# Tuning a minibinder against a response regulatory domain

The target was a response regulatory domain-containing protein from Sphingobacterium, and the sequence used may cover just one domain of it. Its binding site was a largely helical surface bordered by loops.

Target sequence: MTPETKRTIILIDDNAILRTIFAHMLQGFTEYEIDFHSFQNALDALDFLDNNDLSQSLMPAILFVDINMPFMTGWELMDVLENRTDFIKQTNIFIVSSSTSKNDQEQLANYPFISGFILKPFGKESIYEILKKPD

Starting minibinder, 72 residues: SRDEEIIGIEIPLIKLLKKLIERQEPYSEAQVQNLIDFIEDVREESSNEEILGNIDEIAELVQIIRERMAQQ

Co-folded model of the target and the binder:
Amino acid sequence: MTPETKRTIILIDDNAILRTIFAHMLQGFTEYEIDFHSFQNALDALDFLDNNDLSQSLMPAILFVDINMPFMTGWELMDVLENRTDFIKQTNIFIVSSSTSKNDQEQLANYPFISGFILKPFGKESIYEILKKPD
Amino acid sequence: SRDEEIIGIEIPLIKLLKKLIERQEPYSEAQVQNLIDFIEDVREESSNEEILGNIDEIAELVQIIRERMAQQ
């Protein structure tokens, strides 16, 4: 492994249990070194992303975003991010949801930059497949 | 070590689950399934007595949560 294979992975989900278990899943992944950060809401995540150290060249490789969160929903976060052209070009964004409703599928059409959709509950095998994909 | 990494997840998880039970917070089936999968994953991965003891405690806490969900 080289220092330049370290990738930043972010999870935004208000469920503390999921954030803890997700960290465990990532600790088992060995193909590259992961710099993992998780946040209970989109506002805290945005404050982190707007830090000068992260804005210079260290955008996350992958962002996992829950739909139903307090303060700012996952869809509302997509509204904020759609105008951040460099971010959406460099970051693979995955929506995480407990359902595959038609309404959620129709919302995906409004955000063509979203890389995928993950149904809860998900296991480490599904996450590892996403982590292994090249940009 | 891998054992230390697993214990580093289990201890905070136990504290989190105890706090959520104390506050009588509702749980979804998806949250419970994630916990069940975690328990199963650790039991398949480890023979360490401390890890398995912690996982047994987590399983007991999850059972309490499941019983409360059945009442909601």
């Amino acid at each position: 492994m080289t220092p330049e294979t370290k990738r930043t992975i972010i999870l935004i989900d208000d469920n503390a249990i999921l954030r803890t278990i997700f960290a465990h899943m990532l600790q088992g992944f060995t193909e590259y070194e992961i710099d993992f950060h998780s946040f209970q809401n989109a506002l805290d995540a945005l404050d982190f992303l707007d830090n000068n150290d992260l804005s210079q060249s260290l955008m996350p490789a992958i962002l996992f975003v829950d739909i139903n969160m307090p303060f700012m929903t996952g869809w509302e976060l997509m509204d904020v991010l759609e105008n951040r052209t460099d971010f959406i070009k460099q970051t693979n964004i995955f929506i995480v949801s407990s359902s595959t409703s038609k309404n959620d599928q129709e919302q995906l059409a409004n955000y063509p930059f979203i890389s995928g959709f993950i149904l809860k509950p998900f296991g480490k095998e599904s996450i590892y497949e996403i982590l292994k994909k090249p940009d | 070590s891998r054992d230390e990494e697993i214990i580093g997840i289990e201890i905070p998880l136990i504290k989190l689950l105890k706090k959520l039970i104390e506050r009588q917070e509702p749980y979804s089936e998806a949250q419970v399934q994630n916990l069940i999968d975690f328990i199963e994953d650790v039991r398949e991965e480890s023979s360490n007595e401390e890890i398995l003891g912690n996982i047994d405690e987590i399983a007991e806490l999850v059972q309490i949560i499941r019983e409360r969900m059945a009442q909601q």

On the target, the site comprised a helical stretch from A16 to G28, the loop residues N15, K120, P121 and F122, and the helical residue K124. The binder faced it with its first two helices.

All structures and binding outcomes described here were computed rather than measured. Each variant was built from, and compared with, the best design up to that point, called the parent sequence.

## L13Y

Binder L13, in helix 1, rested against target I17 and T20. Replacing it with tyrosine sent predicted binding sharply down, and the substitution was dropped. The variant could not be placed reliably on the target. Tyrosine's ring and hydroxyl may have been too bulky for the space that leucine filled.

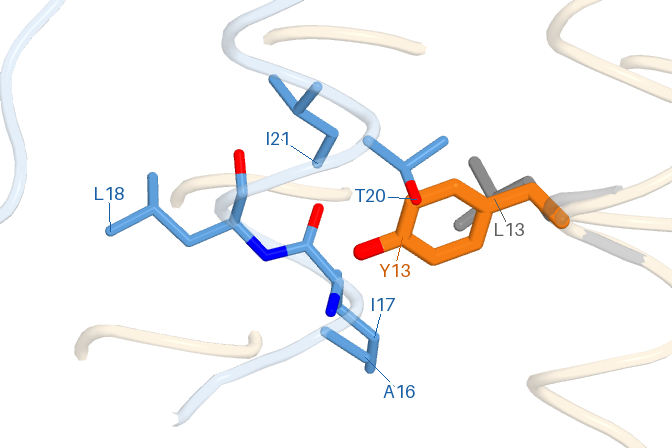
L13Y laid onto the parent's pose near target I17 and T20, with the old side chain gray, the new one orange and target residues blue. In every panel, a dashed line is a polar contact in that particular model; some don't hold up in repeat predictions, and the text doesn't count them.

## E5Q

Binder E5, early in helix 1, only grazed target Q27. With glutamine there, the variant was predicted to outperform the parent sequence, and E5Q was carried forward. Q5 made fuller contact with target Q27. The substitution removed a charge while keeping the side chain's length, and the neutral amide perhaps lay more comfortably against another glutamine.

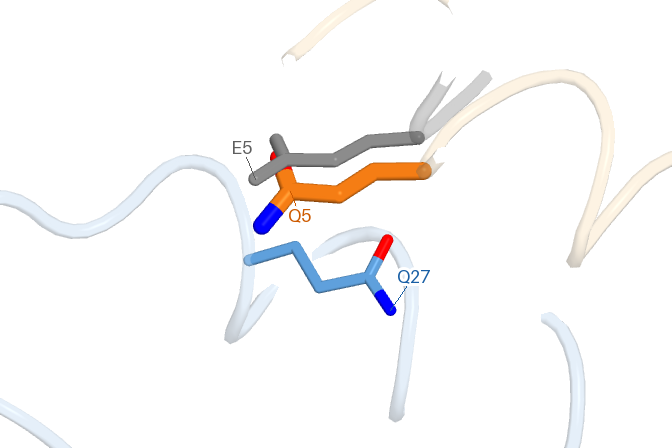
E5Q beside target Q27.

## D41N

In helix 2, binder D41 formed a salt bridge with target K124. The change to asparagine was flagged for a large predicted loss of affinity, so D41 stayed. No dependable bound structure emerged. Asparagine is nearly the same shape as aspartate but neutral, which suggests that the negative charge mattered.

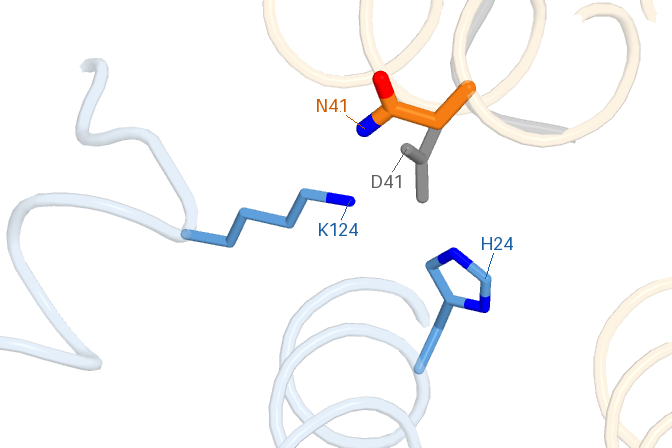
D41N laid onto the parent's pose, with target H24 and K124.

## R2L

Binder R2, at the start of helix 1, brushed target H24, Q27 and G28. Leucine made the modelled binding far worse and was not kept. The variant's position on the target was uncertain, and arginine's faint contacts did not explain so large a loss.

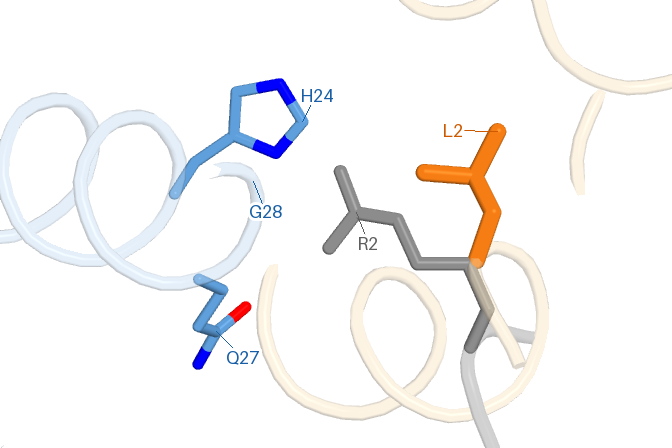
R2L overlaid on the parent's pose, with target H24, Q27 and G28.

## I9F and F38A

Binder I9, in helix 1, lay against target T20, A23, H24 and Q27, while binder F38, in helix 2, also met H24. Predictions for phenylalanine at position 9 together with alanine at 38 suggested much poorer binding, and both were discarded. There was no convincing complex to inspect. Crowding at 9, a gap at 38, or both could have been responsible.

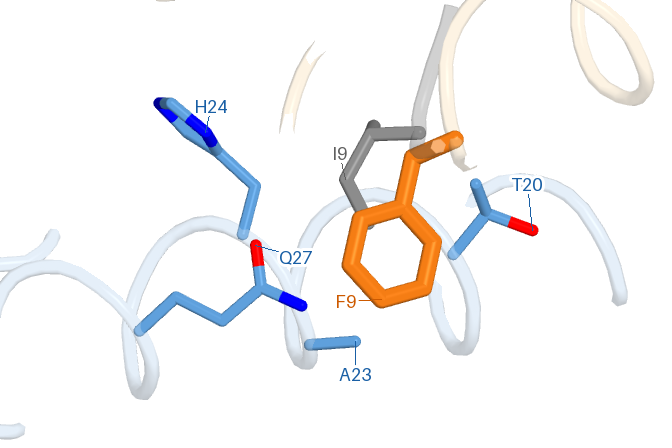
I9F laid onto the parent's pose, with target T20, A23, H24 and Q27.

## L17K

Binder L17, in helix 1, made only glancing contact with target I17. The lysine variant's predicted affinity sank far below that of the parent sequence, which was retained. No clear binding arrangement was found. Leucine may have helped hold the binder's own helices together, a job poorly suited to a charged side chain.

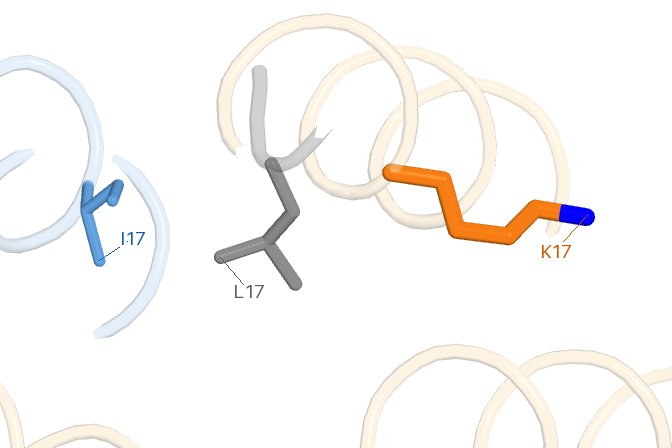
L17K overlaid on the parent's pose beside target I17.

## N34V and L35W

In helix 2, binder N34 touched target I21 and hydrogen-bonded to the backbone of F122, while binder L35 sat against target I17 and I21. With valine at 34 and tryptophan at 35, predicted binding fell steeply, and neither was kept. The bound geometry was unresolved. Valine's side chain cannot form that hydrogen bond, and tryptophan may have been too large, but their effects could not be separated.

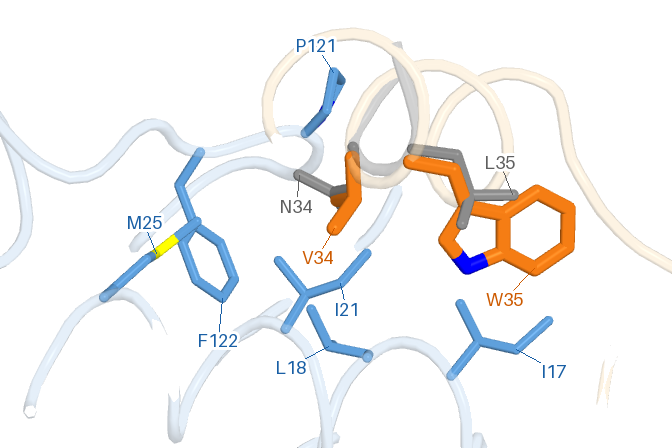
N34V and L35W laid onto the parent's pose near target I17, I21 and F122.

## L13T

This variant put threonine in place of binder L13, the helix 1 contact for target I17 and T20. The parent sequence remained by far the better predicted binder. The variant's contacts could not be assigned with confidence. Threonine is shorter and more polar than leucine, so this result and L13Y together suggest a need for a medium-sized, nonpolar side chain.

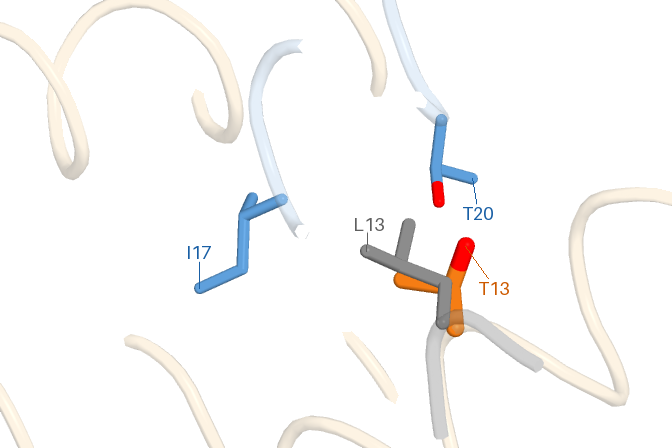
L13T with target I17 and T20.

## Q31F

Binder Q31, in helix 2, leaned on target N15 and hydrogen-bonded to it. Phenylalanine here signalled a large loss in computed affinity and was set aside. Modelling gave no trustworthy complex. The rigid ring could not replace the amide's hydrogen bond and may also have crowded the target.

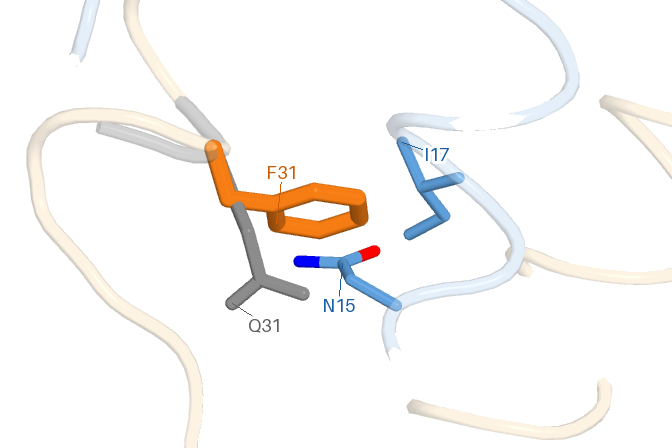
Q31F overlaid on the parent's pose, with target N15 and I17.

## R2D

Aspartate reversed the charge of binder R2, which skimmed target H24, Q27 and G28. This binder was predicted to bind far worse, so arginine stayed. No reliable placement emerged. Both substitutions at position 2 removed a positive charge, hinting at an electrostatic role, although the contacts showed no charged partner to support that idea.

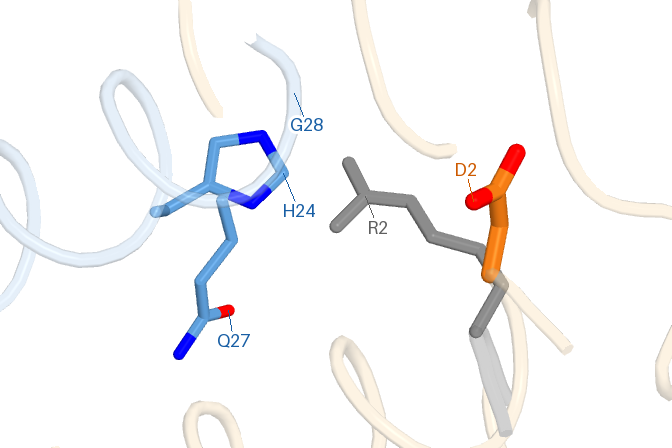
R2D laid onto the parent's pose, with target H24, Q27 and G28.

## Q31T

Threonine shortened the side chain at binder position 31, where glutamine hydrogen-bonded to target N15. The calculations suggested much better binding, and Q31T joined E5Q in the parent sequence.

T31 kept a hydrogen bond to target N15 and also nestled against I17 and L18. Nearby, binder A30 gained contact with target K120, and binder N34 with target L18 and P121. Unlike phenylalanine, threonine offers both a hydroxyl and a methyl group in a small volume. It probably suited this boundary between polar and nonpolar surface and let helix 2 settle more snugly.

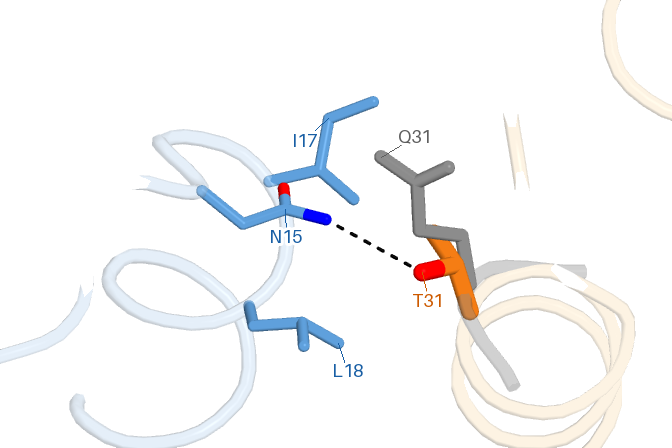
Q31T with target N15, I17 and L18.

## L17Y

Binder L17, still only just reaching target I17 from helix 1, became tyrosine. Expected affinity dropped far below that of the parent sequence, and leucine was retained. The binding mode was uncertain. So slight a contact explained neither this result nor L17K, though both would fit a role for leucine in the binder's own packing.

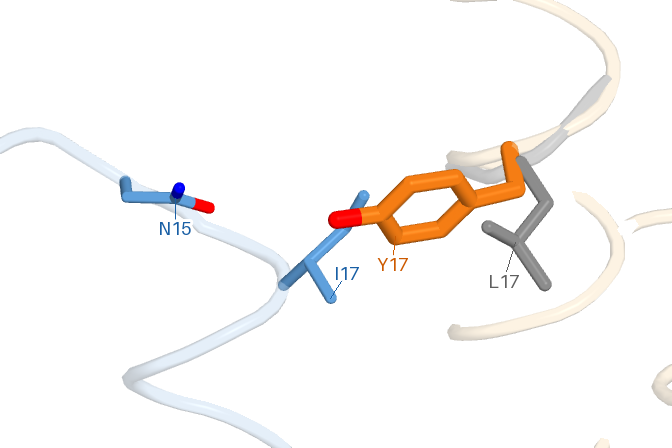
L17Y overlaid on the parent's pose, with target N15 and I17.

## I9N and F38T

Asparagine replaced binder I9, which spanned target T20, A23, H24 and Q27, and threonine replaced binder F38, which also touched H24. Predicted binding went down heavily, and the pair was dropped. No credible bound structure resulted. Both substitutions reduced the nonpolar surface available to target H24, a plausible cause that could not be pinned on either alone.

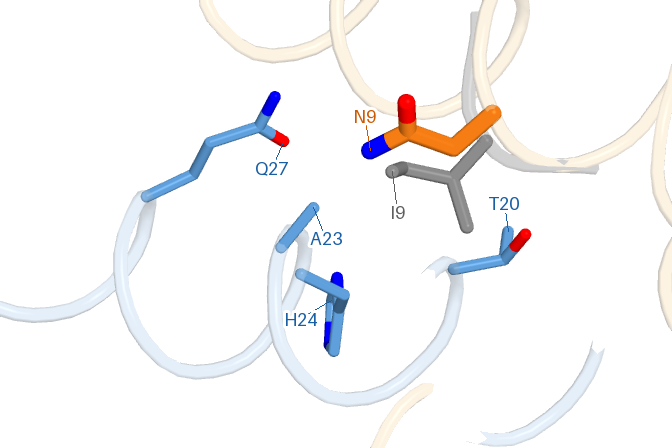
I9N laid onto the parent's pose, with target T20, A23, H24 and Q27.

## I9M and L16F

In helix 1, methionine replaced binder I9, facing target T20, A23, H24 and Q27, and phenylalanine replaced binder L16, facing target A16 and I17. The parent sequence was predicted to bind far better than this variant and stayed in place. The new contacts could not be resolved. Both substitutions were hydrophobic, so shape probably mattered at one or both positions.

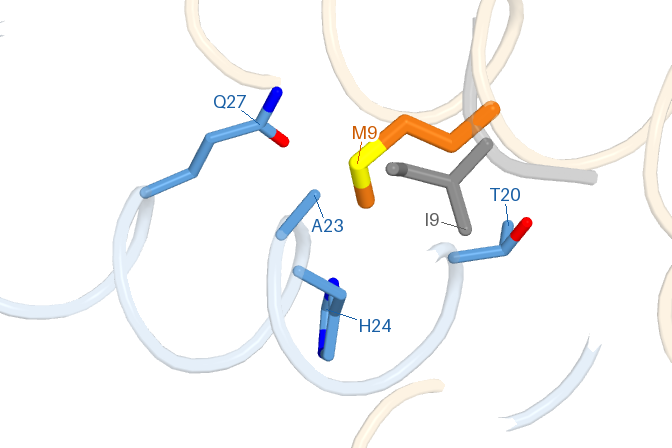
I9M overlaid on the parent's pose, with target T20, A23, H24 and Q27.

## P12K and Y27M

Neither binder P12, in helix 1, nor binder Y27, in a loop, touched the target consistently. Changing them to lysine and methionine, respectively, pointed to a predicted affinity gain, and both entered the parent sequence.

K12 lay against target T20, while M27 grazed target I17. Binder L13 added contact with target I21, and binder L20 regained the contact with target I17 that it had at the start. Proline disrupts helical hydrogen bonding, so its removal may have helped helix 1 sit along the target. However, neither substitution was tested alone.

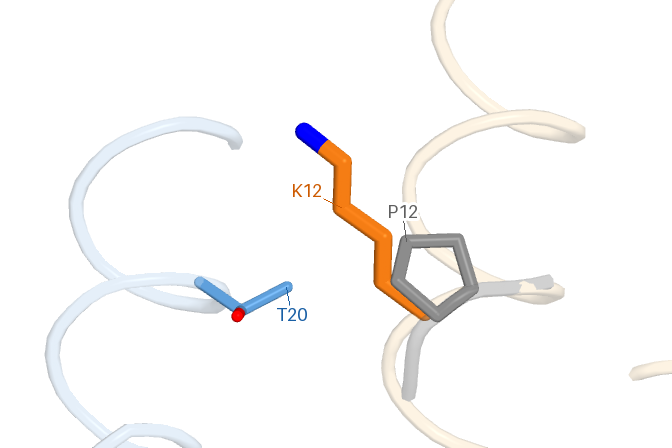
P12K beside target T20.

## A30Y

Binder A30, near the start of helix 2, touched target K120 and P121. Tyrosine left modelled binding about the same, so alanine was kept. Y30 preserved both contacts and also reached target L18 and S98. There was evidently room for a ring, but the extra contacts brought no clear benefit, perhaps because holding it in place carried an offsetting cost.

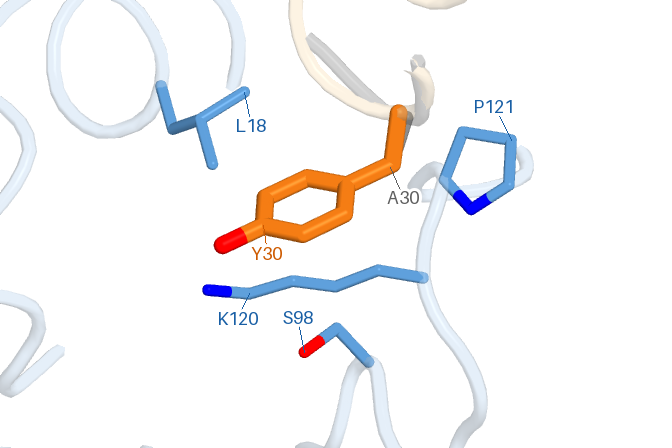
A30Y with target L18, S98, K120 and P121.

## The final design: E5Q, P12K, Y27M and Q31T

The best design overall carried these four substitutions. It was predicted to bind far better than the starting design, and its interface was modelled with confidence.

Final sequence: SRDEQIIGIEIKLIKLLKKLIERQEPMSEATVQNLIDFIEDVREESSNEEILGNIDEIAELVQIIRERMAQQ

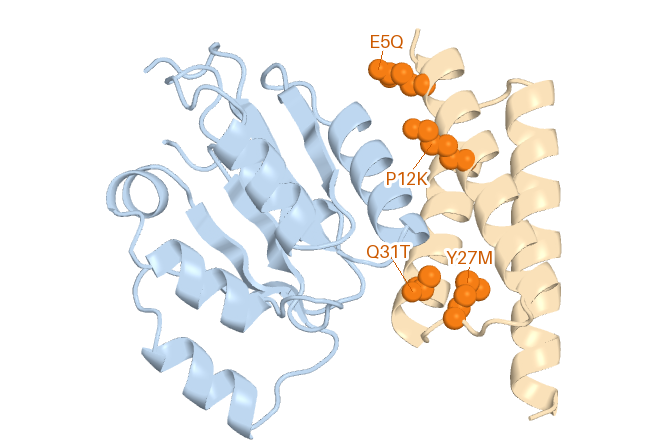
The final complex, with the target pale blue, the binder pale orange and the side chains that differ from the start as orange spheres.

## What this target wants from a binder

The predictions favored aliphatic side chains around target I17 and I21, supplied by binder L13, L16, L20 and L35. At position 13, leucine beat both a larger aromatic and a smaller polar residue. Binder I9 and F38 covered target H24 and seemed worth preserving, although they, like L16, N34 and L35, were changed only in pairs.

Around that center, the favored design had three polar anchors: a compact hydrogen-bonding residue at binder 31 for target N15, asparagine at binder 34 for the backbone of target F122, and a negative charge at binder 41 for target K124. Neutral glutamine was preferred to glutamate at binder 5, opposite target Q27. Binder K12 and M27 were favored together, and position 30 accepted alanine or tyrosine.

The predictions argued against aromatic rings at binder 13 and 31, and against neutralizing D41. They also discouraged replacing binder R2 or L17, even though both had little direct contact with the target.